Nanobody substitutions against an ATP synthase epsilon subunit

The target is F0F1 ATP synthase subunit epsilon from Aeriscardovia sp.

Target sequence: MAAKTFDVTVASREKPLWQGKASQVQVPALGGGLAFLPGHASSFVLLSKGDLKINGEKDLAFSIEGGFASFEKNQMVIAVDSGEEEELKPKKA

Starting nanobody, numbered sequentially along the chain: QVQLVESGGGLVQAEGSLRLSCLVSGDISGLLLMGWYRQAPGKQREFVARIVFGYFTPYADSVRGRFTISKDNSKKTLYLQMGSLQPEDTAVYYCRLMSRSGYWGQGTQVTVSS

A model of the two together, with the target as the first chain:
Amino acid sequence: MAAKTFDVTVASREKPLWQGKASQVQVPALGGGLAFLPGHASSFVLLSKGDLKINGEKDLAFSIEGGFASFEKNQMVIAVDSGEEEELKPKKA
Amino acid sequence: QVQLVESGGGLVQAEGSLRLSCLVSGDISGLLLMGWYRQAPGKQREFVARIVFGYFTPYADSVRGRFTISKDNSKKTLYLQMGSLQPEDTAVYYCRLMSRSGYWGQGTQVTVSS
């Protein structure tokens, strides 16, 4: 079976940041981090300041200042107050 | 509380156009994520178009280039301009407000004859 993905849109108040397909997205939800996978139940969550991480055909991360995320029917929108793409951390120190 | 009322559906010939409206009956300020979905008979409800922060407008591949989503905050209305309509666009079209509570309209029927 082929691995499943879902569509992801990341936008800030002023500009789109990224759009593509992902196999996993991790968001800094209020109350703690949360991961979304294909087939996740419909959810709407508020986001704190922190790291947004996207895995798929390529891996991305954004430093964001809060916002919200909506996941439904394998479609995810992440709307942030501001955000900048960041370099991924080294895997070993 | 927020209510969403769709209008503008109807019967139209293939290659025709329609504009759908979604009137929001509550406070629309701060409504940053809205969209349109559709459901054909016997099928699952599917994404059509979304507007994010009032400016960014992703579309489903099947409608890109033919449909345009827009929002008029002063009229508290979300629009879907549909052009080059085909029989496969026949569906009930739903306005969606994506929020913690999540709101759907009751839908408006669009029927495209060949």

All structures and binding outcomes here are computed predictions, not laboratory measurements.

Step 1. In the nanobody's CDR2, F53 packs against target A11, S12, R13, A79 and V80, while Y55 lies along target R13 to P16 and hydrogen-bonds to the backbone of S12 and K15. What happens with F53L and Y55P?

Prediction: The variant ranks lower and cannot be placed reliably on the target, so the starting design remains the baseline. Losing both aromatic rings and the tyrosine hydroxyl probably matters, and proline may also distort the loop.

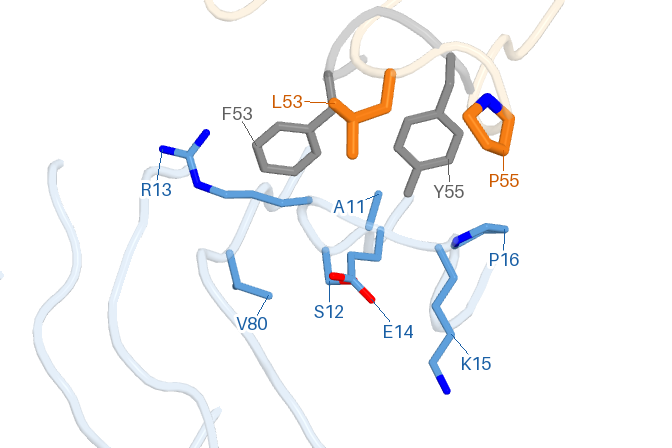
F53L and Y55P overlaid on the earlier pose near target A11 to P16 and V80, with old side chains gray, new ones orange and target residues blue. In every panel, a dashed line is a polar contact in that particular model; the description keeps to bonds found in a majority of the models.

Step 2. In CDR3, S99 grazes target F44, and R100 packs against F44 and L46. How do S99Y and R100M fare?

Prediction: The modelled interaction gets weaker, with no dependable pose. Tyrosine may crowd the site, or methionine may replace arginine poorly.

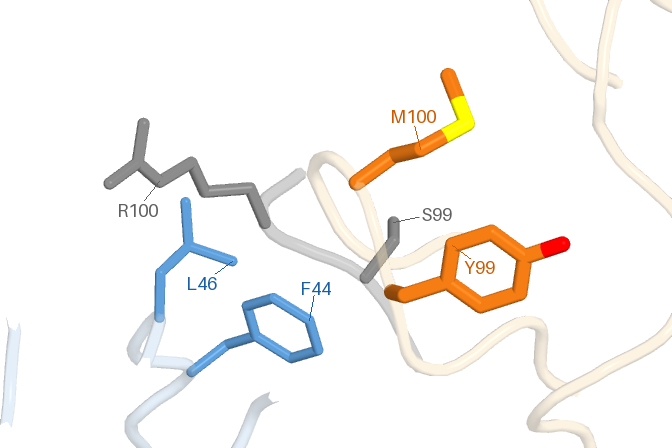
S99Y and R100M overlaid on the earlier pose beside target F44 and L46.

Step 3. V52 in CDR2 rests on target V77. What if V52I is combined with S99N, at the edge of target F44?

Prediction: This is a poorer predicted binder, and its placement is uncertain. Both side chains grow a little, but the pair cannot show which is responsible.

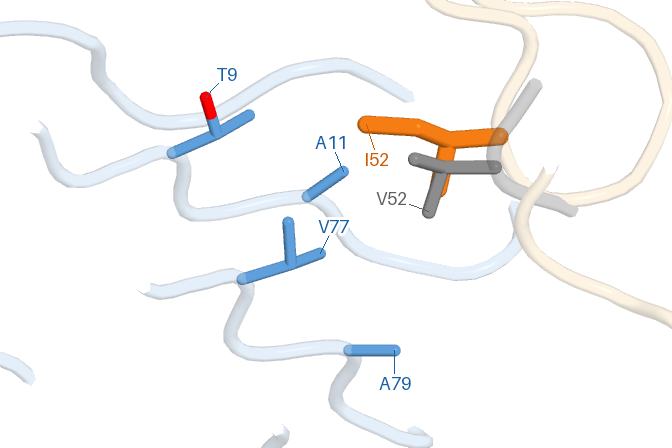
V52I near target T9, A11, V77 and A79.

Step 4. What follows from F53Q, at the ring between target R13 and A79, together with R100F, at the arginine on target F44 and L46?

Prediction: The design is predicted to bind worse, and no convincing pose emerges. Polar glutamine plausibly covers the target's small nonpolar side chains poorly, while rigid phenylalanine may not lie as flexible arginine does.

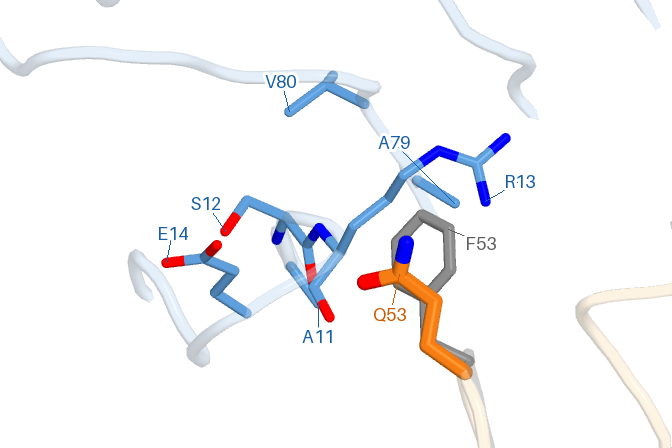
F53Q overlaid on the earlier pose near target A11 to E14, A79 and V80.

Step 5. Y55 bonds to the backbone of target S12 and K15, and R100 leans on target F44 and L46. What do Y55Q and R100V do?

Prediction: They rank lower, leaving the binding mode unresolved. Glutamine can form hydrogen bonds but offers no ring to lay against the target loop, and valine lacks arginine's reach.

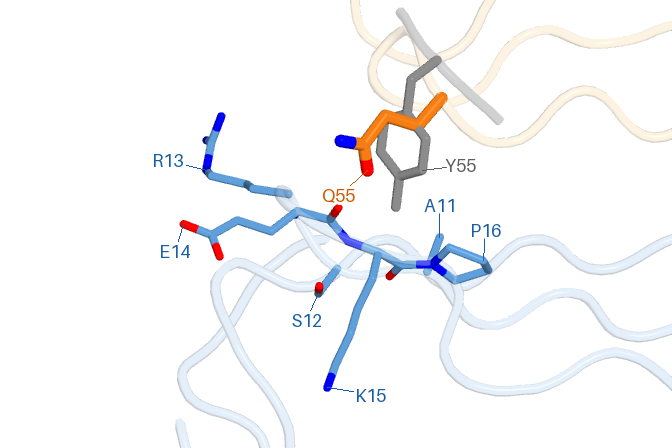
Y55Q overlaid on the earlier pose along target A11 to P16.

Step 6. V52 packs on target V77, and M98 in CDR3 brushes target F44, S70 and E72. What is the effect of V52I with M98I?

Prediction: The pair is predicted to be advantageous and becomes the baseline. I98 packs against F44, while I52 makes light contact with target T9, A11, V77 and A79. Branched isoleucine may seat better on the F44 ring than flexible methionine. V52I also appeared in step 3, so its companion substitution evidently matters.

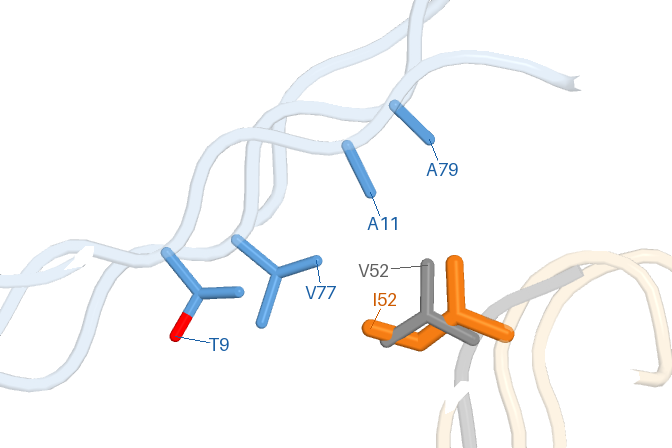
V52I among target T9, A11, V77 and A79.

Step 7. L32 in CDR1 packs on target F68. R50 in CDR2 packs on target V77 and, in this baseline, hydrogen-bonds to target Q75. How does the design respond to L32I and R50Q?

Prediction: It is predicted to bind better, and both substitutions are carried forward. I32 stays on F68, Q50 only skims V77 without the Q75 bond, and the nanobody's Y55 stops packing on target R13. These contacts do not explain the gain.

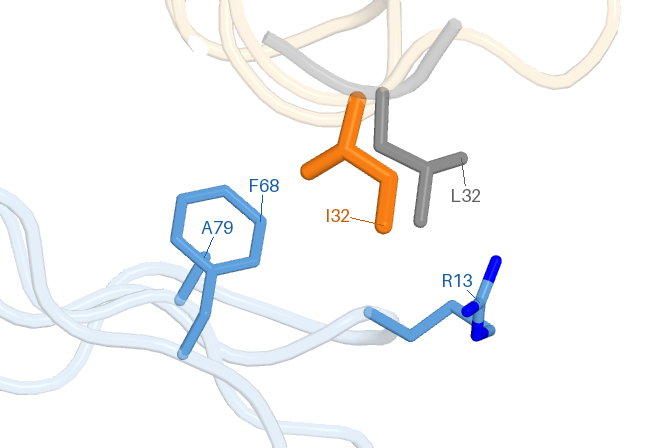
L32I with target R13, F68 and A79.

Step 8. P58 in CDR2 barely reaches target Q19, and S99 only grazes target F44. What comes of P58Q and S99T?

Prediction: The variant ranks far lower and is set aside. Q58 gains a hydrogen bond to target T9, and I98 picks up target F68. However, T99 makes no lasting contact, and R100 leaves both F44 and L46. Threonine's branch may shift CDR3 at a cost the new bond cannot repay.

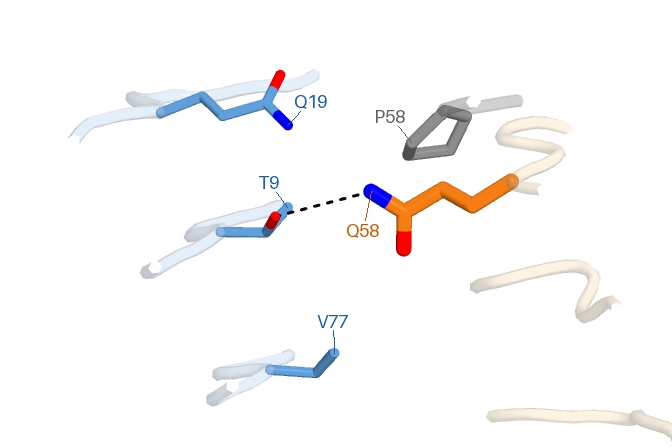
P58Q near target T9, Q19 and V77.

Step 9. Y55 holds the target loop through the backbone of S12 and K15, and its neighbor F56 packs on target T9, P16 and Q19. What about Y55K with F56L?

Prediction: The modelled interaction gets much weaker. K55 bonds to the backbone of R13 and touches E14, but the original hydrogen bonds are gone, and L56 keeps only P16. Even a positive charge beside acidic E14 seems a poor exchange for the broad coverage of two rings.

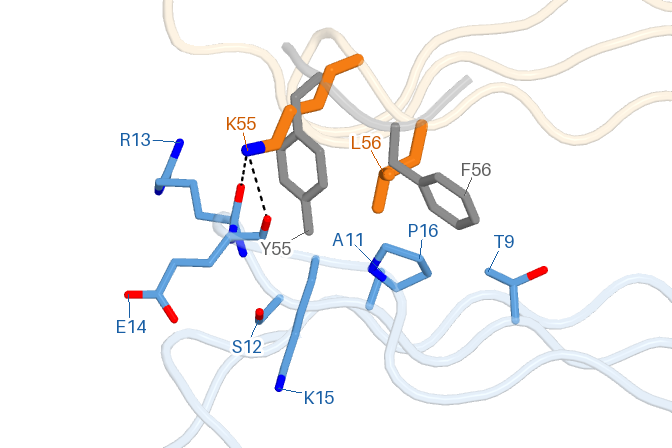
Y55K and F56L beside target T9 and A11 to P16.

Step 10. Q50 lightly touches target V77, while F56 covers target T9, P16 and Q19. How do Q50T and F56H compare with the baseline?

Prediction: They give a far poorer predicted binder, with no trustworthy pose. Histidine retains a ring, but a smaller, more polar one that may suit P16 less well. The shorter threonine could also contribute.

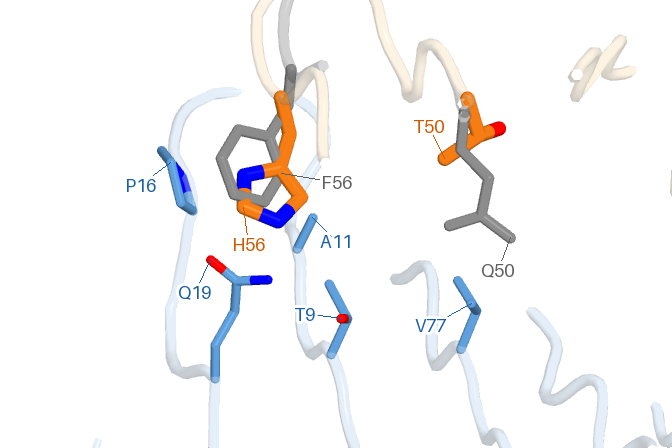
Q50T and F56H overlaid on the earlier pose near target T9, A11, P16, Q19 and V77.

Step 11. L33 in CDR1 bridges target F68 and V77, and S99 sits at the margin of target F44. What results from L33M and S99D?

Prediction: The pair is predicted to be very damaging, and the complex has no well-defined arrangement. Methionine may fill leucine's space less snugly, and aspartate would bring a charge close to a nonpolar ring.

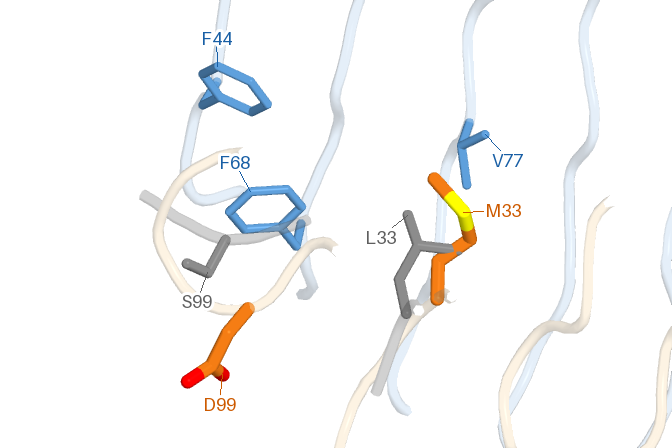
L33M and S99D with target F44, F68 and V77.

Step 12. With S99 skimming target F44 and R100 packed on F44 and L46, what do S99T and R100M change?

Prediction: The design ranks far lower. T99 still grazes F44, and M100 keeps F44 but loses L46, while Y55 regains target R13. Reduced coverage of the hydrophobic patch may contribute, although S99T is also shared with step 8 and could be costly itself.

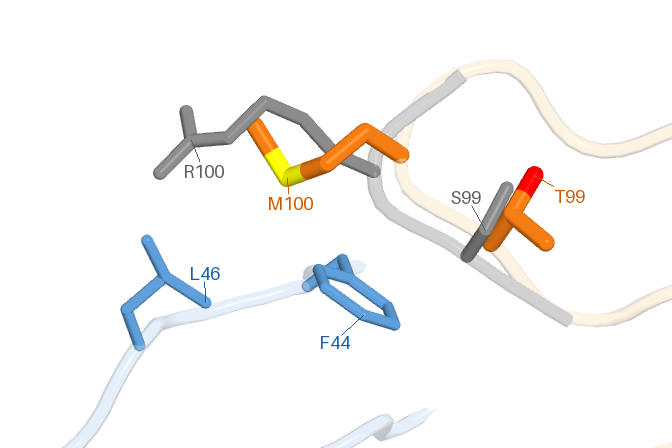
S99T and R100M beside target F44 and L46.

Step 13. G30 in CDR1 has no stable contact with the target, and P58 just reaches target Q19. What happens with G30L and P58Q?

Prediction: The design is predicted to bind far better and becomes the baseline. Q58 packs against target T9 and hydrogen-bonds to it, which proline's side chain cannot do. L30 makes no stable contact either, and framework F47 loses its packing on target Q75. The new bond is a plausible benefit, but it also formed in step 8, so it is not sufficient. Leucine may help indirectly by restricting a loop that glycine left flexible.

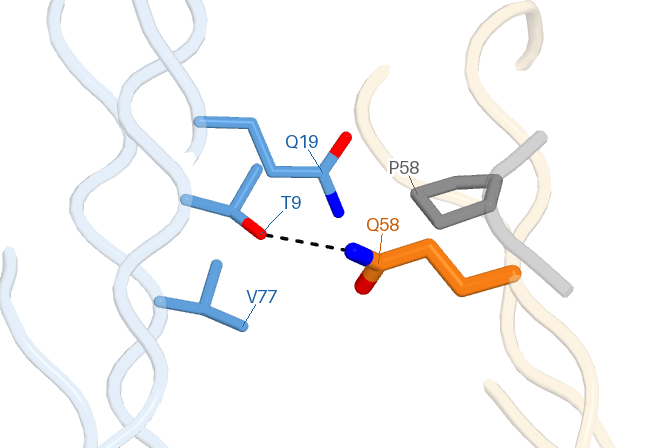
P58Q with target T9, Q19 and V77.

Step 14. F56 now packs on target T9 and P16, and R96 in CDR3 forms a salt bridge with target E72. How do F56M and R96P fare?

Prediction: The modelled interaction becomes far weaker. M56 keeps T9 but trades P16 for A11, and P96 has no steady partner. Elsewhere, L33 moves from target V77 to F44, R100 leaves F44, and framework R45 loses its backbone hydrogen bond with target K73. Framework Y37 and F47 gain contacts with E72, but these apparently cannot make up for the lost salt bridge and rearranged packing.

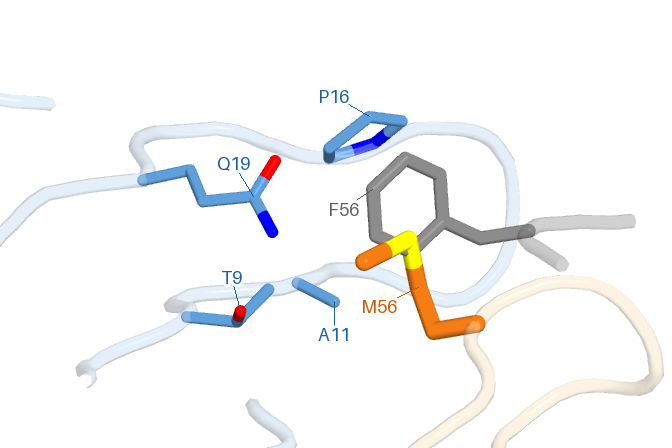
F56M near target T9, A11, P16 and Q19.

Step 15. L33 lies on target F68 and V77, and Y55 both packs on and bonds to the target loop. What do L33M and Y55M do together?

Prediction: They are predicted to bind much worse, with no reliable placement. Methionine preserves nonpolar character, but it has neither leucine's branched shape nor tyrosine's ring and hydroxyl. Either loss could matter.

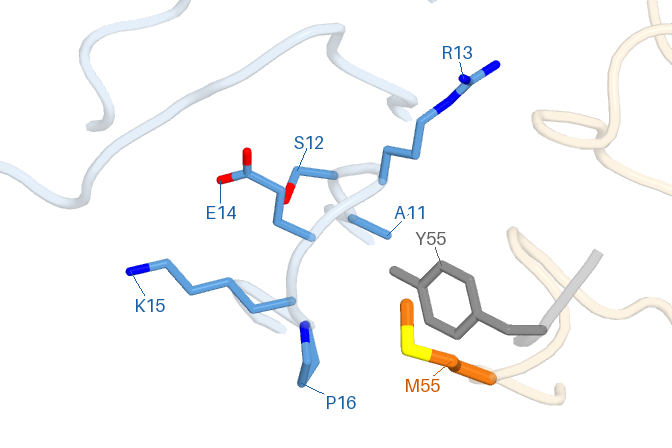
Y55M along target A11 to P16.

Step 16. I52 packs against target V77, and R96 pairs with target E72. What is the effect of the reversion I52V combined with R96G?

Prediction: The variant ranks far lower, and its pose is uncertain. Valine at 52 was compatible with the starting complex, so suspicion falls mainly on glycine, which cannot form the salt bridge and may loosen the base of CDR3.

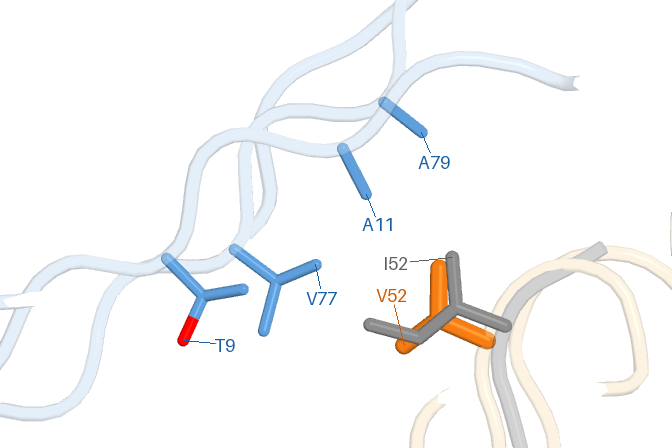
I52V near target T9, A11, V77 and A79.

Step 17. I32 rests on target F68, and R100 on target F44. What follows from I32V and R100M?

Prediction: This is a much poorer predicted binder, so the baseline stands. V32 still packs on F68, but M100 only brushes F44. Both side chains are shorter, and thinner coverage of these rings is a possible cause.

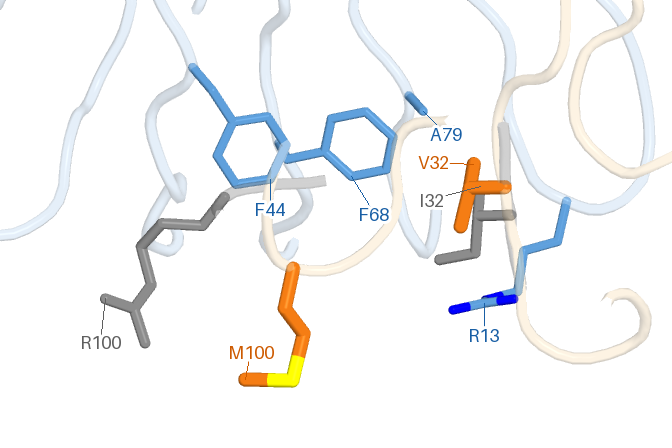
I32V and R100M with target R13, F44, F68 and A79.

The best design overall comes from step 13 and carries G30L, L32I, R50Q, V52I, P58Q and M98I. It ranks far higher than the starting nanobody, and its interface is modelled with confidence.

Final nanobody: QVQLVESGGGLVQAEGSLRLSCLVSGDISLLILMGWYRQAPGKQREFVAQIIFGYFTQYADSVRGRFTISKDNSKKTLYLQMGSLQPEDTAVYYCRLISRSGYWGQGTQVTVSS

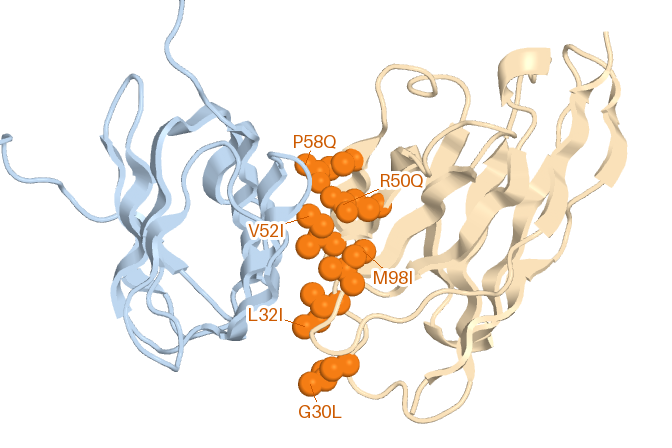
The final complex, with the target pale blue, the nanobody pale orange and side chains that differ from the start as orange spheres.

What does this target want from a binder? Because substitutions came in pairs, preferences at single positions remain inferences. The predictions favor branched hydrophobic side chains on the target's nonpolar surface: I32 and L33 on target F68, L33 and I52 on target V77, and I98 on target F44.

Around the target loop from R13 to P16, they favor aromatic rings in CDR2. F53 covers target S12, R13 and A79, F56 covers target T9 and P16, and Y55 combines packing with hydrogen bonds to the backbone of target S12 and K15. The favored polar partners are Q58 for target T9 and R96 for target E72, alongside the backbone bond between framework R45 and target K73. L30 and Q50 accompany predicted gains without a clear explanation in their contacts.

The predictions argue against replacing the three CDR2 rings, removing R96 or putting methionine at 33. They also favor keeping small S99 and long R100 beside target F44, since every variant that changed either ranks lower.